# Binding RsfS, One Mutation at a Time

The target is the ribosomal silencing factor RsfS from Cyanophyceae, and the binder is a small helical protein.

Target sequence: MSENLPSSPTLVSNNAAKEDESKIAAMLAAEAADDRKGGDILLLDVAEVSYLADYFVIVTGFSKAQVRAIAQSIQEKLETQLQRVPRQIEGQAEGTWVLLDYGDLIVHILMSQEREFYNLEAFWGHAETIKYPLAS

Starting binder: MTIEELLEKIEEALEMSPEEAAKMAEEVAKEAKKDESLFNEGMALRGVGGEPEGLEKLAEMLEERLKNQ

This is the structural model for those sequences.
């Protein structure tokens, strides 16, 4: 018998369960980015302040090759563990800024110059932020 | 698409509800990215969506580019 019964304490509403799924996806994306040495990995809980998504994940890549590798790592992890594929992928050919759009989760992977100049996380300064990795 | 045209669209989005602005931002971003010189602005617009503070900052950045043309 498994000690991790799925019927234990998920007594919250369907909306809370869907928010957990989006957070799980965001955390896995962050893990996949970290597996490829992505920098300054940040998760933004934007569900209450954005129409677009529930979570943003922002990752710095330090070369075009690394940006693309991080994007691939995220896609592989989310597909294998959550059976999710992106609705849209933008910027892969350029490699300086790749966007993965999963609907409820949007991932931005960009080089440090672009991240510093555009400073996307500042636009969402009212969102709750989570730095990855979490304190262990 | 030109810097002036992109700025006009962002200014129009600032007069909309966040939901309407987000839809417009998505369409405008697709067009902006066709011009390599506006690719990053198109991507930033996707990251901002309809959020008014983000749209204002992006408009300011574009205005600065126009002054330095």
């Amino acid at each position: 018998m498994s000690e991790n019964l799925p019927s234990s304490p998920t007594l919250v509403s369907n909306n809370a369960a869907k928010e957990d799924e989006s957070k799980i996806a965001a955390m896995l994306a962050a893990e996949a980015a970290d597996d490829r040495k992505g920098g300054d990995i940040l998760l933004l809980d934007v569900a209450e302040v954005s129409y677009l998504a529930d979570y943003f994940v922002i990752v710095t890549g330090f070369s075009k090759a690394q940006v693309r590798a991080i994007a691939q790592s995220i896609q592989e992890k989310l597909e294998t563990q959550l059976q999710r594929v992106p609705r849209q992928i933008e910027g892969q050919a350029e490699g300086t800024w790749v966007l993965l759009d999963y609907g409820d989760l949007i991932v931005h992977i960009l080089m440090s110059q672009e991240r510093e100049f555009y400073n996307l996380e500042a636009f969402w300064g009212h969102a709750e932020t989570i730095k990855y990795p979490l304190a262990s | 698409m030109t810097i002036e045209e992109l700025l006009e669209k962002i200014e129009e989005a600032l007069e909309m509800s966040p939901e309407e602005a987000a839809k417009m931002a998505e369409e405008v971003a697709k067009e902006a990215k066709k011009d390599e010189s506006l690719f990053n602005e198109g991507m930033a617009l996707r990251g901002v969506g309809g959020e008014p503070e983000g749209l204002e900052k992006l408009a300011e950045m574009l205005e600065e580019r126009l002054k330095n043309q």

Structures and outcomes alike are computed: each verdict on binding rests on how an interface scores in a predicted structure, not on a measurement.

## M43Y

Q: Binder M43, in helix 3, lies against target E90, W97, V98 and L99. I'd be much obliged if you could tell me whether M43Y improves the predicted affinity of this binder for the target.

A: No, predicted affinity drops, so M43 stays. The model doesn't place Y43 reliably, so no new contacts can be read from it. Perhaps the bulkier ring doesn't settle among the neighbors this design gives it.

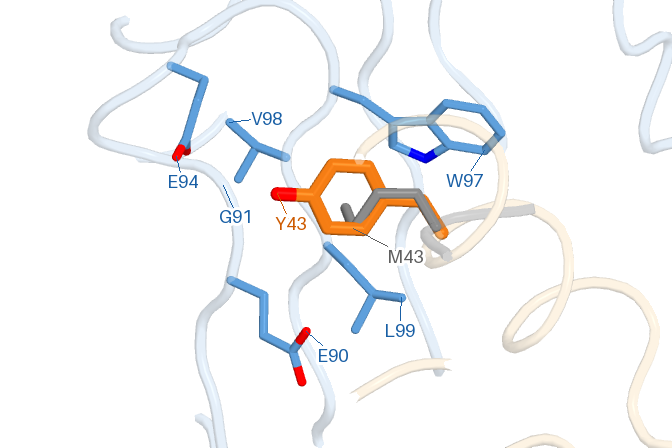
Close-up of M43Y, with the old side chain in gray, the new one in orange and target residues E90, G91, E94, W97, V98 and L99 in blue. These views use one predicted model apiece and draw its polar contacts as dashes; some don't hold up in repeat predictions, and the text doesn't count them.

## R46L with G47I

Q: In helix 3, binder R46 touches target L99 and forms a salt bridge with target D101, while the backbone of binder G47 hydrogen-bonds to target W124. Statement: R46L and G47I together would impair predicted recognition of the target. True?

A: True, recognition is predicted to be impaired, and the starting design remains the best so far. Neither new side chain has a reliable position. One possibility is that isoleucine adds bulk where glycine had none, but the mutations came together, so the blame can't be divided.

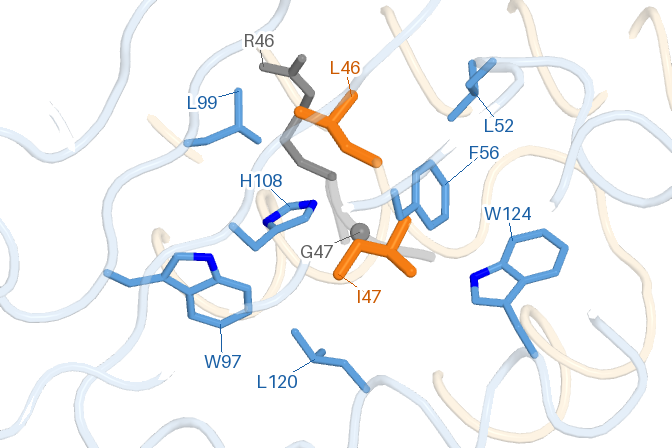
Close-up of R46L and G47I near target residues L52, F56, W97, L99, H108, L120 and W124.

## K33M with E51N

Q: Binder K33, in helix 2, forms a salt bridge with target E90. Binder E51, in a loop, rests against target W124. I'd be very thankful if you could tell me whether the K33M, E51N variant loses or gains predicted affinity relative to the best design so far.

A: It gains predicted affinity and becomes the best design so far. M33 still touches target E90, without the salt bridge. N51 keeps its contact with W124, and its side chain adds a hydrogen bond to the backbone of target F123. That new bond may help, but this variant alone can't say which mutation matters.

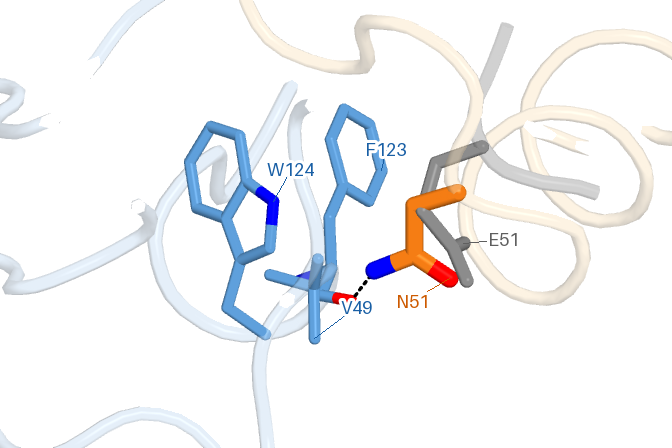
Close-up of E51N near target residues V49, F123 and W124.

## R46M

Q: In the new best design, binder R46 still touches target L99 and pairs with target D101, but it now also sits close to target R87, which carries the same positive charge. I hope you don't mind my asking, but does R46M reduce how well the binder is predicted to hold onto the target?

A: No, the predicted hold becomes firmer, and M46 is carried forward. It keeps the contact with L99 and gives up the salt bridge with D101. A likely reason is that an uncharged, greasy side chain suits L99 while removing the repulsion from R87.

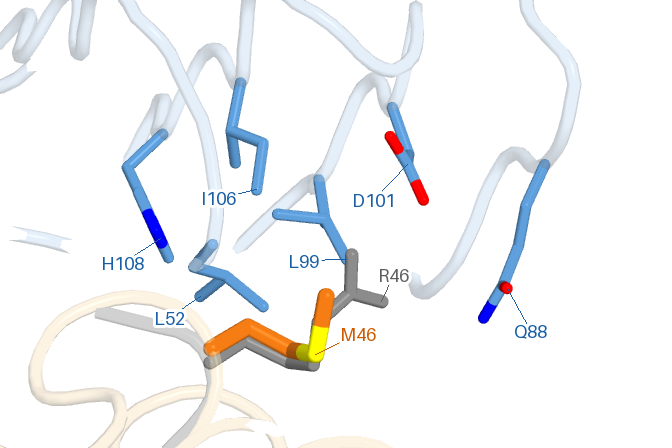
Close-up of R46M near target residues L52, Q88, L99, D101, I106 and H108.

## R65E

Q: Binder R65, in helix 4, has no steady contact with the target. Is the R65E variant predicted to be a stronger or weaker binder than the best design so far?

A: Weaker, by prediction, so R65 stays. E65 has no steady target contact either. Elsewhere, binder A22 loses its contact with target Y51, and binder E26 loses its contact with target L52. Why a change at position 65 would do this, the contacts don't explain.

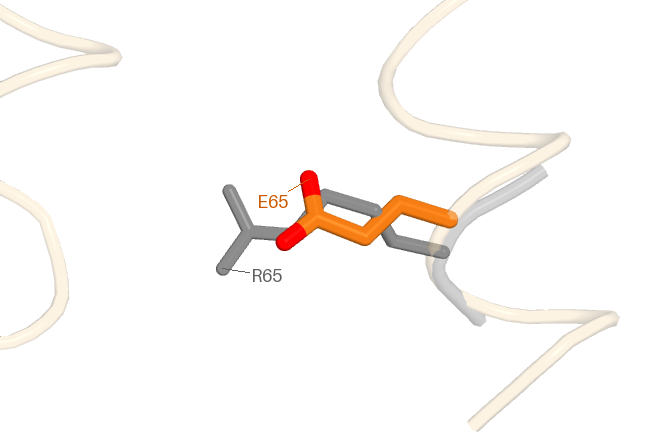
Close-up of R65E, with the old binder laid onto the new pose and no target residue close enough to be drawn.

## N40M

Q: Binder N40, in helix 3, touches target W97 and Y118. Would N40M improve the predicted affinity of this binder for the target?

A: No, predicted affinity drops sharply, and N40 is kept. M40 touches the same two target residues, so the contact list doesn't account for the loss. The swap does trade a polar side chain for a greasy one, which may be what this spot disfavors.

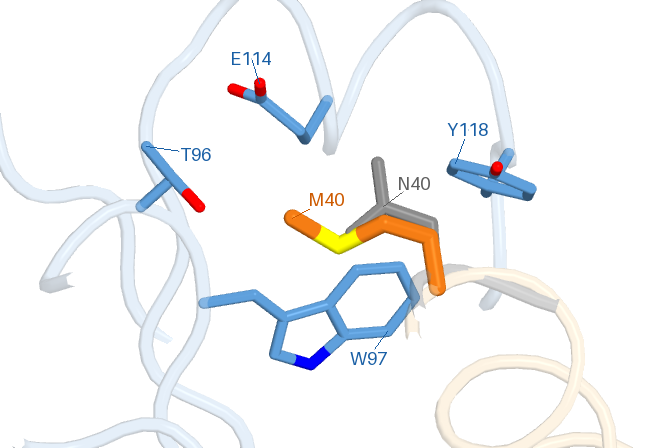
Close-up of N40M near target residues T96, W97, E114 and Y118.

## E41W with A44F

Q: Two helix 3 residues of the binder meet target Y118: E41 through a hydrogen bond, and A44 by resting against it. Statement: E41W and A44F together would impair predicted recognition of the target. True?

A: True, recognition is predicted to be badly impaired, and both mutations are dropped. Yet W41 still touches Y118, and F44 reaches target Y118, L120 and F123. The added contacts don't explain the loss, and the pair doesn't show which mutation is at fault.

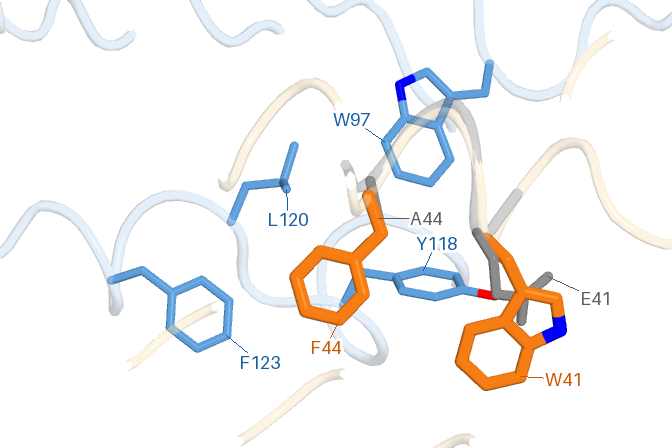
Close-up of E41W and A44F near target residues W97, Y118, L120 and F123.

## N51T

Q: The side chain of binder N51 hydrogen-bonds to the backbone of target F123 and also touches target W124. Does the N51T variant lose or gain predicted affinity relative to the best design so far?

A: It loses predicted affinity, so N51 stays. T51 still touches W124, but the hydrogen bond to F123 is gone. That lost bond is the likely reason.

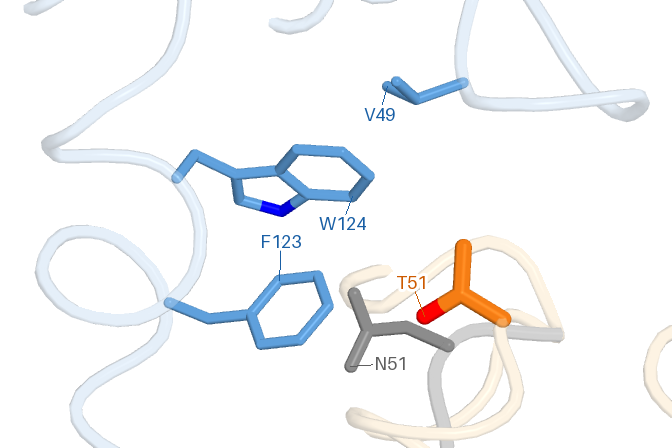
Close-up of N51T near target residues V49, F123 and W124.

## A44E

Q: Binder A44 rests against target Y118. Does A44E reduce how well the binder is predicted to hold onto the target?

A: Yes, the predicted hold is greatly reduced, and A44 remains. The model gives E44 no dependable position. Probably a negative charge is poorly suited to an area lined by the rings and greasy side chains of F117, Y118 and L120.

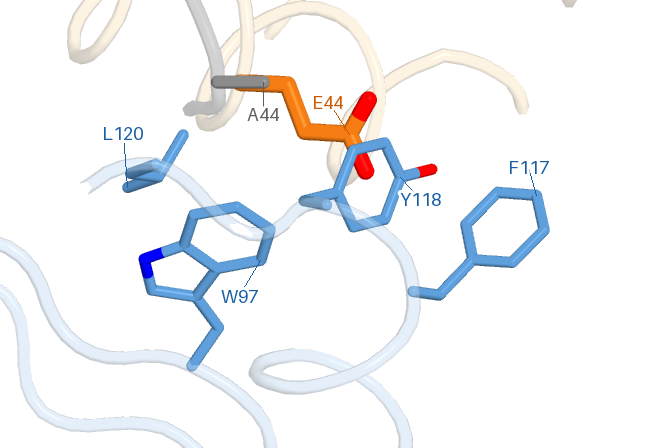
Close-up of A44E, with the variant laid onto the earlier design's pose, near target residues W97, F117, Y118 and L120.

## A44F

Q: Now the same binder residue, A44, with its contact to target Y118, changes to phenylalanine while E41 is left alone. Is the A44F variant predicted to be a stronger or weaker binder than the best design so far?

A: Stronger, by prediction, and F44 is carried forward. It touches target Y118, L120 and F123, where alanine reached only Y118. The larger greasy ring probably fills this patch better. The gain comes even though binder E41 loses its hydrogen bond to Y118. It also suggests that W41 was what spoiled the earlier pair.

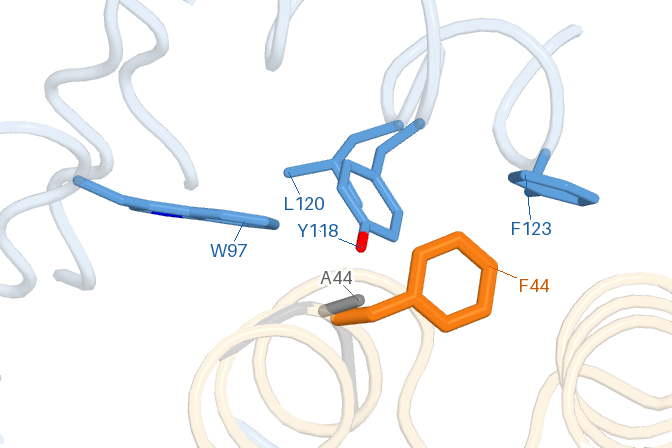
Close-up of A44F near target residues W97, Y118, L120 and F123.

## E26Y with M43P

Q: Binder E26, in helix 2, touches target L52 and forms a salt bridge with target R87, though it also sits near the like-charged D101. Binder M43 touches target E90, W97, V98 and L99. Would E26Y and M43P together improve predicted affinity?

A: No, predicted affinity drops steeply, and neither mutation is kept. Y26 still touches L52 and hydrogen-bonds to R87 and D101, while P43 keeps only W97. Proline tends to disrupt helices, which may contribute, but the two effects can't be separated.

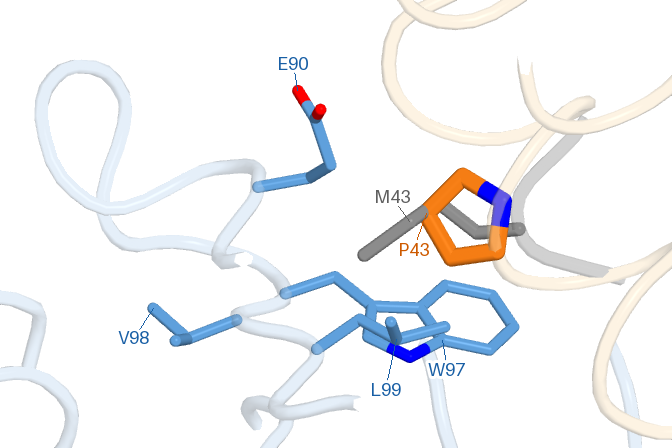
Close-up of M43P near target residues E90, W97, V98 and L99.

## F39S with M43Y

Q: Binder F39, in helix 3, touches target E90 and G91, and binder M43 touches E90, W97, V98 and L99. Statement: F39S and M43Y together would impair predicted recognition of the target. True?

A: Not true; predicted recognition stays about steady, and the best design so far is unchanged. S39 has no steady target contact. Y43 meets E90, W97 and L99, and its side chain hydrogen-bonds to the backbone of G91. The gains at 43 may offset the losses at 39, though the pair can't prove it.

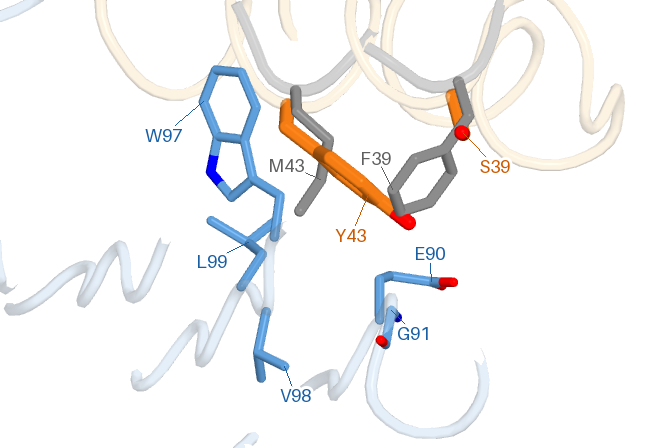
Close-up of F39S and M43Y near target residues E90, G91, W97, V98 and L99.

## N51E

Q: This mutation puts the starting design's residue back at binder position 51, where N51 hydrogen-bonds to the backbone of target F123 and touches target W124. Does the N51E variant lose or gain predicted affinity?

A: It loses a great deal of predicted affinity, so N51 stays. E51 touches W124 but doesn't make the hydrogen bond to F123, the likeliest reason for the drop. Binder A22 also loses its contact with target Y51.

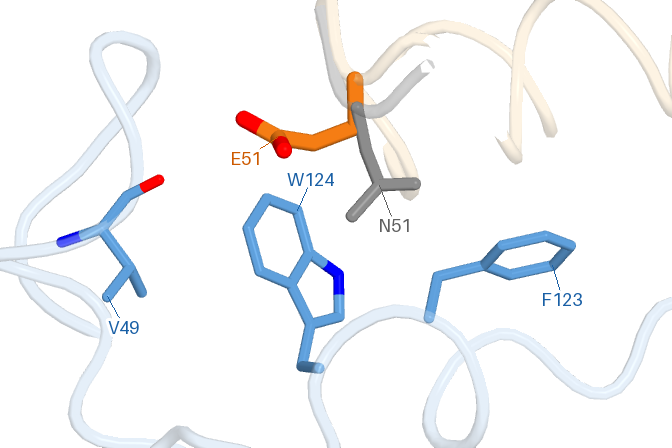
Close-up of N51E near target residues V49, F123 and W124.

## F44H

Q: Binder F44 touches target Y118, L120 and F123. Does F44H reduce how well the binder is predicted to hold onto the target?

A: Yes, the predicted hold is greatly reduced, and F44 is kept. H44 still reaches Y118 and L120 but not F123. Histidine is also aromatic but more polar, which probably suits this greasy patch less.

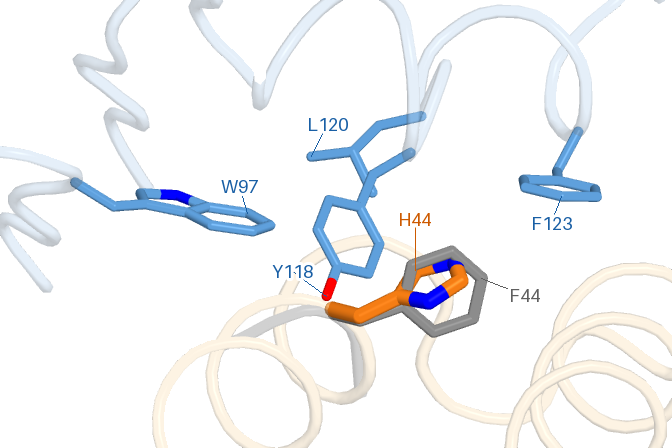
Close-up of F44H near target residues W97, Y118, L120 and F123.

## E26L with E41K

Q: Binder E26 touches target L52 and forms a salt bridge with target R87, with like-charged D101 nearby. Binder E41 only grazes target Y118. Is the E26L, E41K variant predicted to be a stronger or weaker binder than the best design so far?

A: Much weaker, by prediction, so both glutamates stay. L26 keeps L52 but can't form the salt bridge with R87, a plausible cause. K41 grazes Y118 much as E41 did. Because the mutations came together, the cause remains uncertain.

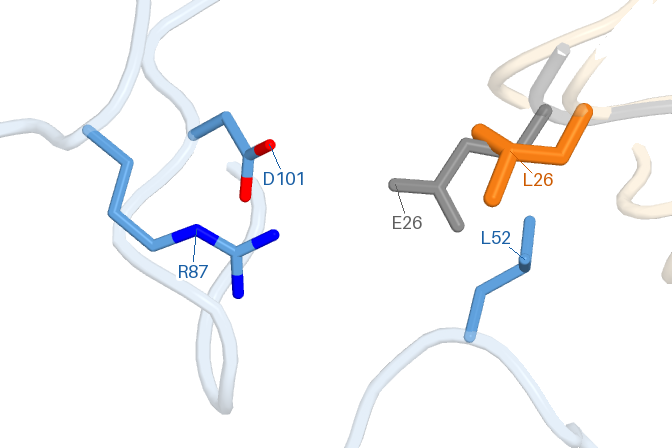
Close-up of E26L near target residues L52, R87 and D101.

## M46S

Q: Binder M46 rests against target L99. Would M46S improve predicted affinity?

A: No, predicted affinity falls heavily, and M46 stays. S46 has only a marginal contact with L99. Serine is smaller and more polar, so it probably can't replace methionine's greasy contact.

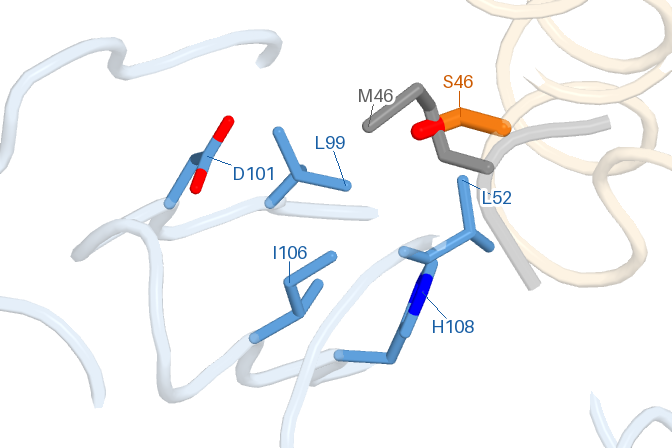
Close-up of M46S near target residues L52, L99, D101, I106 and H108.

## The best design overall

The best design carries K33M, E51N, R46M and A44F, and is predicted to bind far better than the starting design.

Final binder: MTIEELLEKIEEALEMSPEEAAKMAEEVAKEAMKDESLFNEGMFLMGVGGNPEGLEKLAEMLEERLKNQ

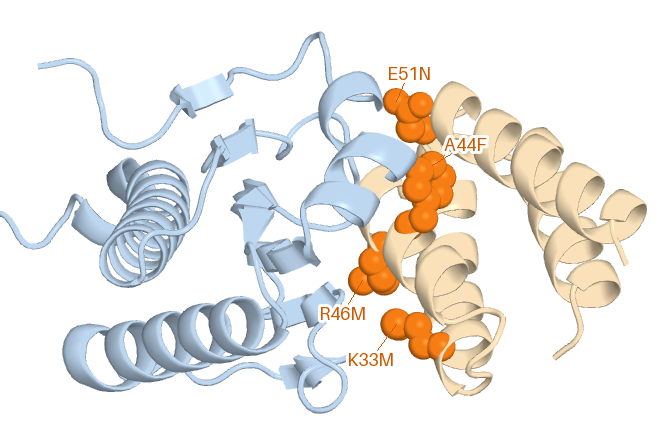
The whole final complex, with the target in pale blue, the binder in pale orange and the side chains that differ from the start as orange spheres.

## What this target wants from a binder

Q: Which binder positions carry the interface, and what does each need?

A: The predictions favor a greasy face on helix 3. Position 44 wants a large, nonpolar ring against target Y118, L120 and F123; alanine does less, and glutamate and histidine do badly. Position 46 wants methionine against L99, rather than arginine near R87 or a small, polar serine. Position 43 is best left as methionine: tyrosine hurts alone in the starting design but is tolerated alongside F39S later.

Polar groups matter too. At position 51, asparagine is favored for its hydrogen bond to the backbone of F123, which neither threonine nor glutamate makes. N40 should stay, although its contacts don't show why methionine fails. Glutamate at 26 seems worth keeping for R87, but both replacements were tested only in pairs.

Q: What should be avoided, and what remains open?

A: Avoid charge at position 44 and, probably, tryptophan at 41. Leave G47 alone for now, since isoleucine there was tried only with R46L. M33 belongs to the best design, but its own contribution was never isolated. R65E is a caution that even a residue without steady target contact may matter.